A tryptophan on one of the target's helices meets side chains from the first and third helices of the starting binder. The target is an endonuclease, and the binder is a 65-residue minibinder.

Target sequence: MQPNEIWKDIQGYEGLYQVSTLGRVRSLDRLIKSRYGNFRKITGKIIKPNKIWSGYLRISLWKQQQVEYKSLHRLVAETFIPNPQNLPCVNHKDEVKSNNSVSNLEWCTWRYNANYGTRNERFSKKKINHPKMSKAVVQCREDGTLISTFESAKEAERQTGINNANIISCCIGRRSFLTAGGYKWRYKNE

Starting binder: QDYNFSDDMVYLLGKAIDLMGDQGFSKSEAEALLKKIIKLVKDGDFEENFDKIEKLFEEFLKSRQ

The two are predicted to dock like this:
């Protein structure tokens, strides 16, 4: 059984958009004046969010011919969850960035968010067994086609001339929307 | 510079990217800041790197408004 869905106006968009406790956004019915002076009705609808480079969902809100982009998880938390300590981050309790139900969200510090989940278990195990290891990188076309494998980002830079810090950024930065030198990069075995 | 990071450091840098996404950074802003973070951190000093990244983010967020 799903809980009752509660809708509230989005601050600054009263009468235009609402956000719900289940992480949905809707536009509201409204009348607009046509170029010929007549009024026509715009029927409200559920707004589909876009997944952005970071894996988070983003929504576009329009007012007065201007667009504002809002992070959906933050919008839900700001609307429904009190934040008296003014904490900077919003954590997904199930670690699924598309689950923006209010029950799945909490305000937190970055340190809490970075340590959330299985991080401590993995970190403790790695400290015992593995002091340092080089990571091989894979160069791909934008469509994902494998081009080359290099023993490290430094070796990739030596052979391609592409800055190794940019390559590392792609490997860390959720691969599909970051490029270096016009290529996608990932760590091998990821 | 030679940036050969451990799995734990790669994980930390990935969390920094998540923070940038949480805060609504553009892709170009995130790329620029990540490059600064990569130059600032060093492998094997996880808690110091946490502090450096957190301070850098606080400074960057203030500069945005």
């Amino acid at each position: 059984m799903q809980p009752n869905e509660i809708w509230k106006d989005i601050q600054g968009y009263e009468g235009l958009y609402q956000v719900s406790t289940l992480g949905r956004v809707r536009s509201l019915d409204r009348l607009i004046k046509s170029r010929y002076g007549n009024f026509r009705k715009i029927t409200g609808k559920i707004i589909k969010p876009n997944k952005i480079w970071s894996g988070y969902l983003r929504i576009s809100l329009w007012k007065q011919q201007q667009v504002e982009y809002k992070s959906l998880h933050r919008l839900v938390a700001e609307t429904f969850i009190p934040n008296p300590q003014n904490l900077p981050c919003v954590n997904h309790k199930d670690e699924v960035k598309s689950n923006n139900s209010v029950s799945n969200l909490e305000w937190c510090t970055w340190r809490y968010n970075a340590n959330y989940g299985t991080r401590n278990e993995r970190f403790s195990k790695k400290k015992i067994n593995h002091p340092k290891m080089s990571k091989a990188v894979v160069q791909c076309r934008e469509d994902g086609t494998l081009i080359s494998t290099f023993e490290s980002a430094k070796e990739a830079e030596r052979q391609t001339g592409i800055n190794n810090a940019n390559i590392i950024s792609c490997c860390i930065g959720r691969r599909s929307f970051l490029t270096a030198g016009g290529y996608k990069w990932r760590y091998k075995n990821e | 510079q030679d940036y050969n990071f451990s799995d734990d450091m790669v994980y930390l840098l990935g969390k920094a990217i998540d923070l940038m996404g949480d805060q609504g950074f553009s892709k170009s802003e995130a790329e620029a800041l990540l490059k600064k973070i990569i130059k600032l951190v060093k492998d094997g000093d996880f808690e110091e790197n946490f502090d450096k990244i957190e301070k850098l983010f606080e400074e960057f967020l203030k500069s945005r408004q």

That tryptophan is Trp110. Three-letter names denote target residues, while binder residues are spelled out. Each round is compared with the template, the best design so far. All structures and binding outcomes here are computed, and none is measured.

## Round 1: position 19

The first substitution is leucine 19 to glutamine, in helix 1, where the leucine rests against Trp110. Predicted affinity rises, and the variant becomes the template. Glutamine keeps the Trp110 contact, while isoleucine 38 reaches Ile172 and lysine 35 loses a hydrogen bond to Asn166. An amide tip may suit the partly polar surroundings of the ring better than leucine does.

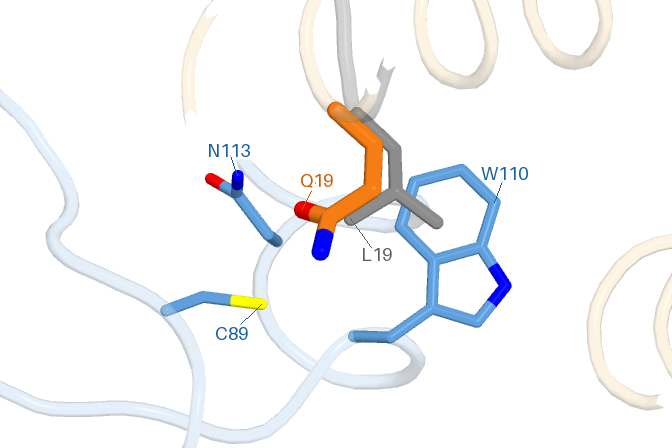
Leucine 19 to glutamine, with the old side chain gray, the new one orange, and the target's Cys89, Trp110 and Asn113 blue. Here and below, any dashes link polar atoms that lie close in one sampled model; the text counts only contacts that most of the models share.

## Round 2: position 15

Lysine 15, which touches Ala114 from helix 1, goes to phenylalanine. The result is a predicted loss. The ring reaches Trp110, Asn113, Ala114 and Phe123, but the binder shifts and its N-terminus leaves Asn164 and Ala165. The added bulk probably gains local contact at the expense of the overall fit.

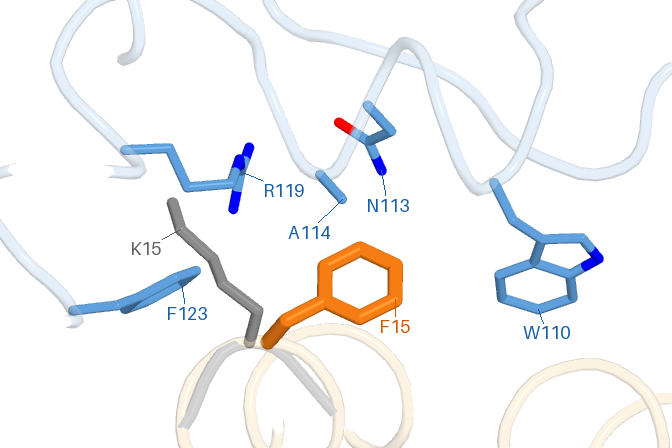
Lysine 15 to phenylalanine beside Trp110, Asn113, Ala114 and Phe123, with the old binder laid onto the new pose.

## Round 3: position 54

In helix 3, glutamate 54 lies against Trp110 and changes to valine. Predicted affinity falls sharply, and no reliable binding pose emerges. Valine is shorter, branched and less suited to a helix, so it may weaken this part of the binding face.

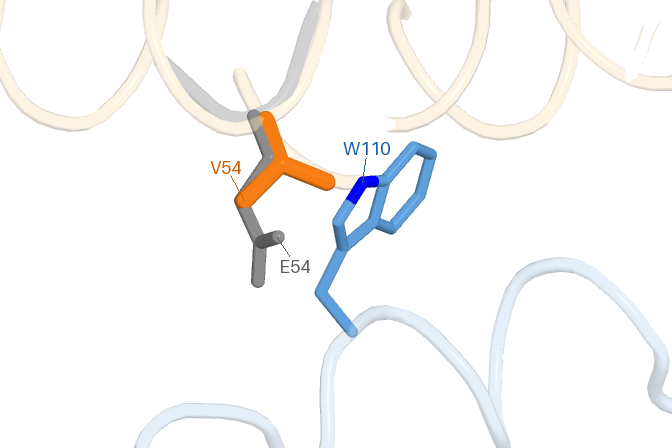
Glutamate 54 to valine near Trp110, with the variant laid onto the earlier pose.

## Round 4: positions 4 and 57

This round pairs asparagine 4 to glutamine with phenylalanine 57 to leucine. The asparagine touches Ser134 from the N-terminal loop, and the phenylalanine meets Trp110 from helix 3. Together they give a predicted loss. Leucine still meets Trp110, but glutamine finds no lasting partner and the N-terminus loses Asn164. A looser terminus could be responsible, though the two effects cannot be separated.

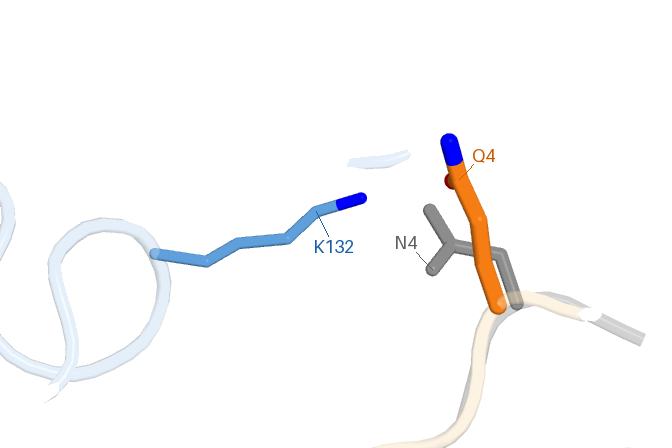
Asparagine 4 to glutamine near Lys132, with the old binder laid onto the new pose.

## Round 5: positions 39 and 50

The substitutions are lysine 39 to leucine and phenylalanine 50 to alanine. The lysine touches Ala165 from helix 2, while the phenylalanine, in helix 3, contacts Trp110, Arg111 and Ala114. A large predicted loss follows, with no dependable pose. Removing such a broadly engaged ring is a plausible cause, but neither change is tested alone.

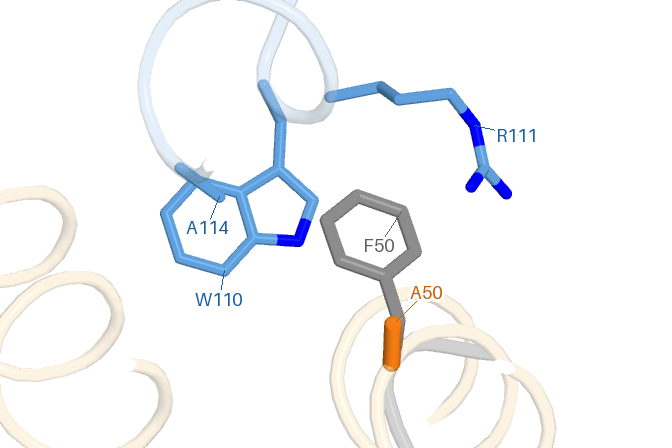
Phenylalanine 50 to alanine near Trp110, Arg111 and Ala114, with the variant laid onto the earlier pose.

## Round 6: position 22

Next comes aspartate 22 to tyrosine, in helix 1. The aspartate lies against Tyr56, hydrogen-bonds to His73 and forms a salt bridge with Arg74. Predicted affinity falls steeply, and the binder cannot be placed with confidence. Tyrosine is probably too large for this polar niche.

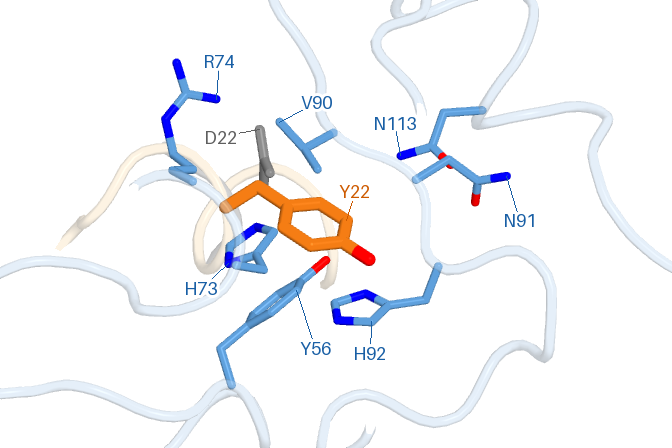
Aspartate 22 to tyrosine among residues including Tyr56, His73 and Arg74, with the variant laid onto the earlier pose.

## Round 7: position 22

Starting from the same contacts with Tyr56, His73 and Arg74, the substitution is aspartate 22 to serine. This brings a predicted gain and a new template. The salt bridge disappears, but serine keeps Tyr56 and the His73 hydrogen bond, and its backbone bonds to Ser71. Nearby, glutamine 19 reaches Cys89. Small size and hydrogen bonding seem to matter more here than charge.

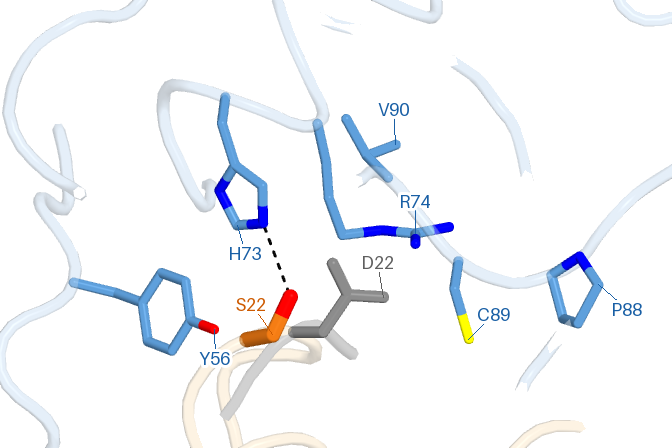
Aspartate 22 to serine among residues including Tyr56, His73 and Arg74.

## Round 8: position 26

Serine 26 to threonine alters the loop after helix 1, where the serine only grazes Trp53. Predicted affinity holds steady, and the template stays. Threonine makes the same glancing contact, so its extra methyl group apparently has little to engage.

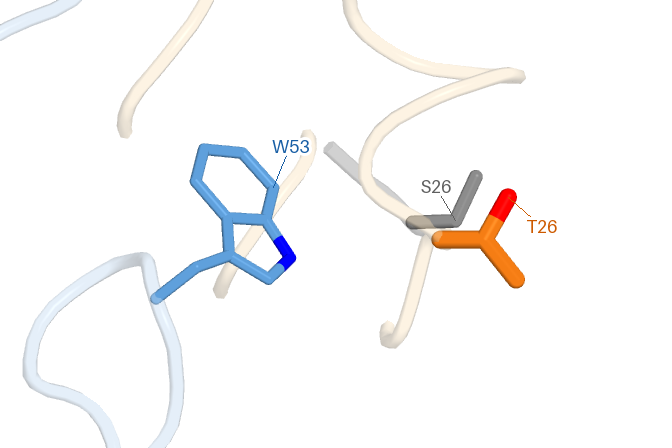
Serine 26 to threonine near Trp53.

## Round 9: positions 13 and 16

Helix 1 takes leucine 13 to phenylalanine and alanine 16 to methionine. The leucine contacts Ile172, and the alanine brushes Trp110. The pair produces a predicted loss. Methionine settles against Trp110, but phenylalanine loses Ile172, and the shifted binder gives up contacts with Asn164, Ile168 and Phe123. Either enlargement, or both, may displace the helix.

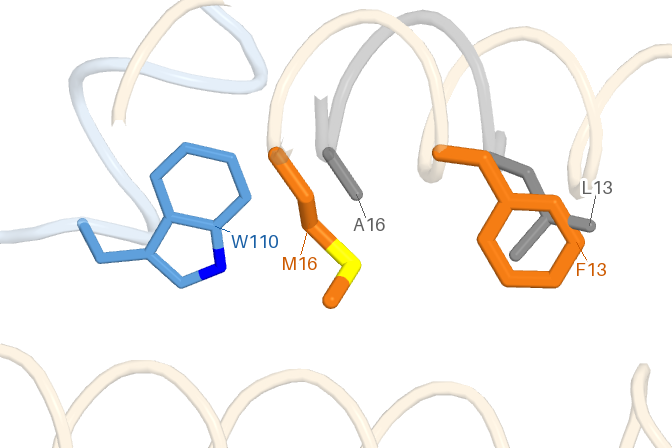
Leucine 13 to phenylalanine and alanine 16 to methionine, shown with Trp110 and the old binder laid onto the new pose.

## Round 10: positions 23 and 57

Here glutamine 23 to phenylalanine accompanies phenylalanine 57 to leucine. The glutamine, in helix 1, hydrogen-bonds to the backbone of Pro88, and phenylalanine 57 contacts Trp110. Predicted affinity rises, and both substitutions enter the template. The new ring lies against Arg74, Pro88 and Cys89, leucine keeps Trp110, and glutamate 58 reaches Pro88. Proline and the flat end of arginine are good partners for an aromatic ring, which may explain the gain, although neither substitution is isolated.

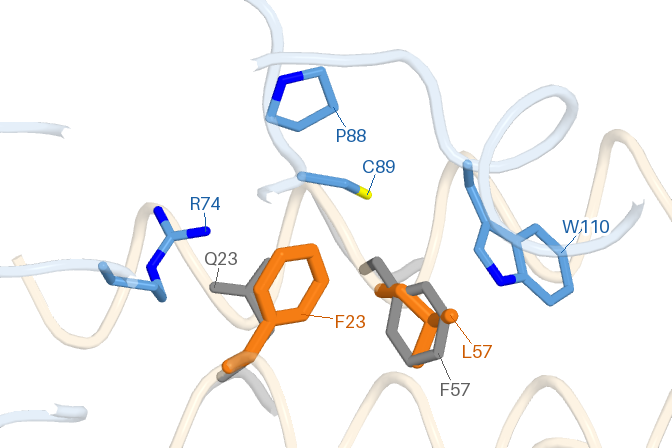
Glutamine 23 to phenylalanine and phenylalanine 57 to leucine, with Arg74, Pro88, Cys89 and Trp110.

## Round 11: position 20

Methionine 20, in helix 1 and only lightly touching Trp53, becomes leucine. The prediction is essentially unchanged, so methionine stays. Leucine has no persistent target contact, which suggests that this position contributes little directly.

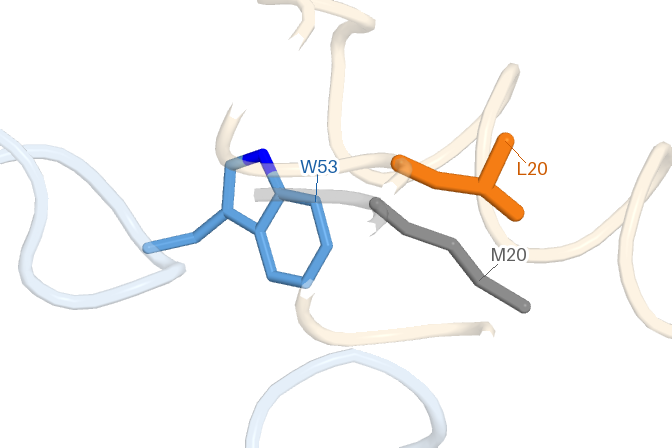
Methionine 20 to leucine near Trp53.

## Round 12: positions 35 and 46

This variant combines lysine 35 to glutamate with phenylalanine 46 to tyrosine. In the template, the lysine reaches from helix 2 to lie against Asn166 and hydrogen-bond to it, while the phenylalanine, in helix 3, has no stable target contact. Predicted affinity falls. Neither new residue holds the target, and the pose shifts, with the N-terminal region losing Lys154, Ile168 and His130. Losing Asn166 may loosen this side of the interface.

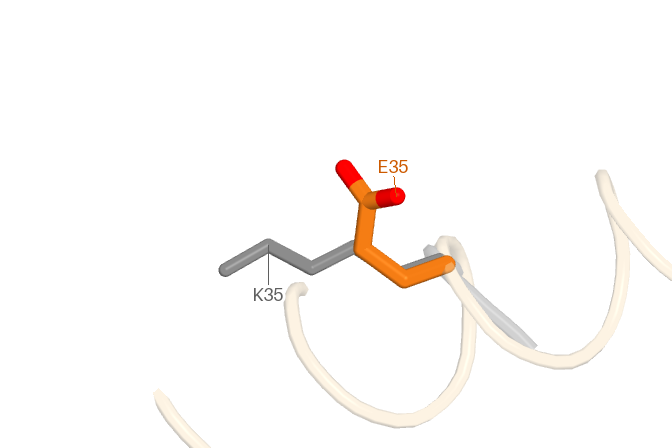
Lysine 35 to glutamate, with the old binder laid onto the new pose and no target residue close enough to draw.

## Round 13: position 46

Phenylalanine 46 to tyrosine is now tested alone, again replacing a ring with no regular target partner. Predicted affinity stays level, and the template is retained. Tyrosine also finds no partner. This points to glutamate 35 as the likelier cause of the previous round's loss.

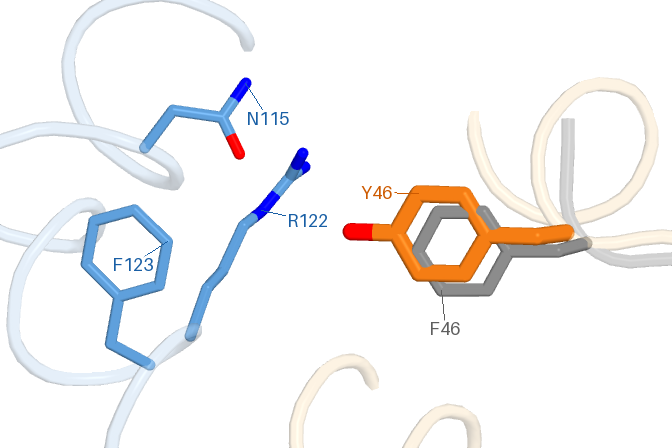
Phenylalanine 46 to tyrosine near Asn115, Arg122 and Phe123.

## Round 14: position 53

Isoleucine 53 to tyrosine replaces a helix 3 side chain that sits against Trp110. The predicted loss is large. Tyrosine fails to keep that contact, and the binder moves, bringing phenylalanine 23 and leucine 61 to Trp110 while losing Lys154, Ile168 and His130. The ring probably cannot fit the space that isoleucine fills.

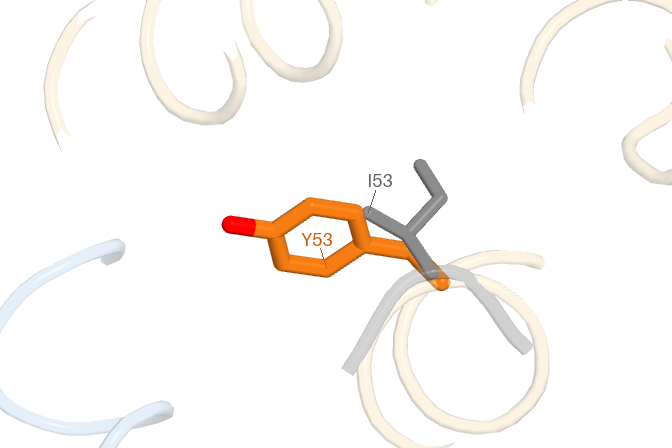
Isoleucine 53 to tyrosine, with the old binder laid onto the new pose and no target residue close enough to draw.

## Round 15: positions 54 and 60

Helix 3 receives glutamate 54 to valine and phenylalanine 60 to alanine. The glutamate touches Trp110, whereas the phenylalanine has no consistent target contact. The outcome is a predicted loss. Valine still touches Trp110 and glutamate 58 hydrogen-bonds to it, but the pose shifts and contacts with Lys154, Ile168 and His130 disappear. This agrees with round 3 in disfavoring valine, though alanine may also contribute.

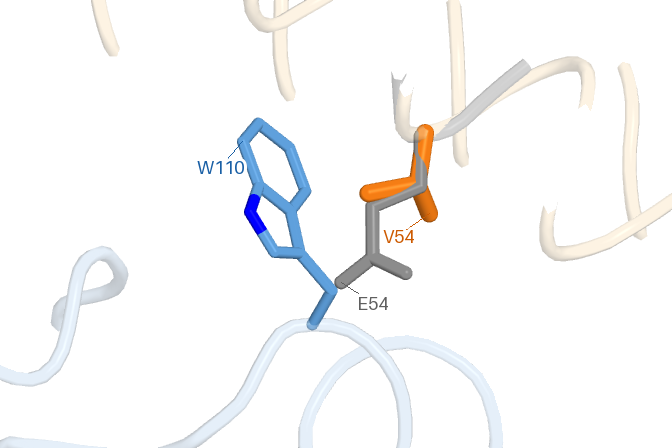
Glutamate 54 to valine near Trp110, with the old binder laid onto the new pose.

## What the target favors

The best design is the round 10 template, carrying glutamine 19, serine 22, phenylalanine 23 and leucine 57. Its predicted affinity is far above that of the start, and its interface is modelled with confidence.

Final binder: QDYNFSDDMVYLLGKAIDQMGSFGFSKSEAEALLKKIIKLVKDGDFEENFDKIEKLLEEFLKSRQ

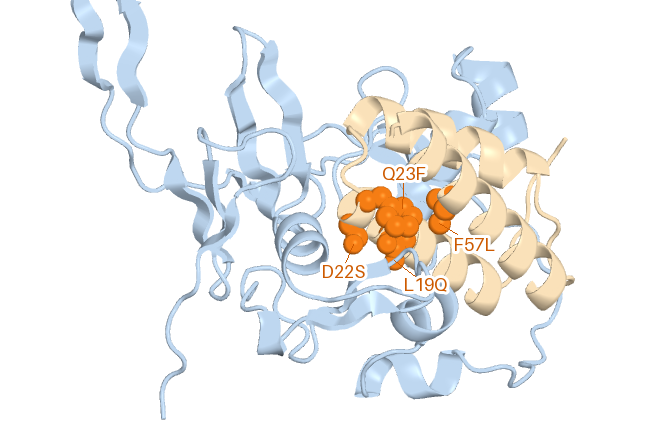
The whole final complex, with the target pale blue, the binder pale orange and the substituted side chains as orange spheres.

The predictions favor a close fit around Trp110. Helix 3 supplies aromatic phenylalanine 50, aliphatic isoleucine 53 and leucine 57, and long, helix-friendly glutamate 54, with glutamate 47 and aspartate 51 pairing with neighboring Arg111. From helix 1, glutamine 19 touches Trp110 and, in the final model, hydrogen-bonds to Asn113.

Beside Tyr56 and His73, the predictions prefer a small hydrogen-bonding residue at position 22. They also support an aromatic ring at 23 against Arg74, Pro88 and Cys89, though it is tested only alongside leucine 57. Elsewhere, they favor keeping leucine 13 against Ile172 and lysine 35 against Asn166, both on evidence from paired substitutions.

Positions 20, 26 and 46 tolerate conservative changes. The predictions argue against large rings at 15, 22 and 53, valine at 54, and probably an acid at 35. Extra local contact brings no predicted benefit in the variants where the binder shifts and loses contacts elsewhere.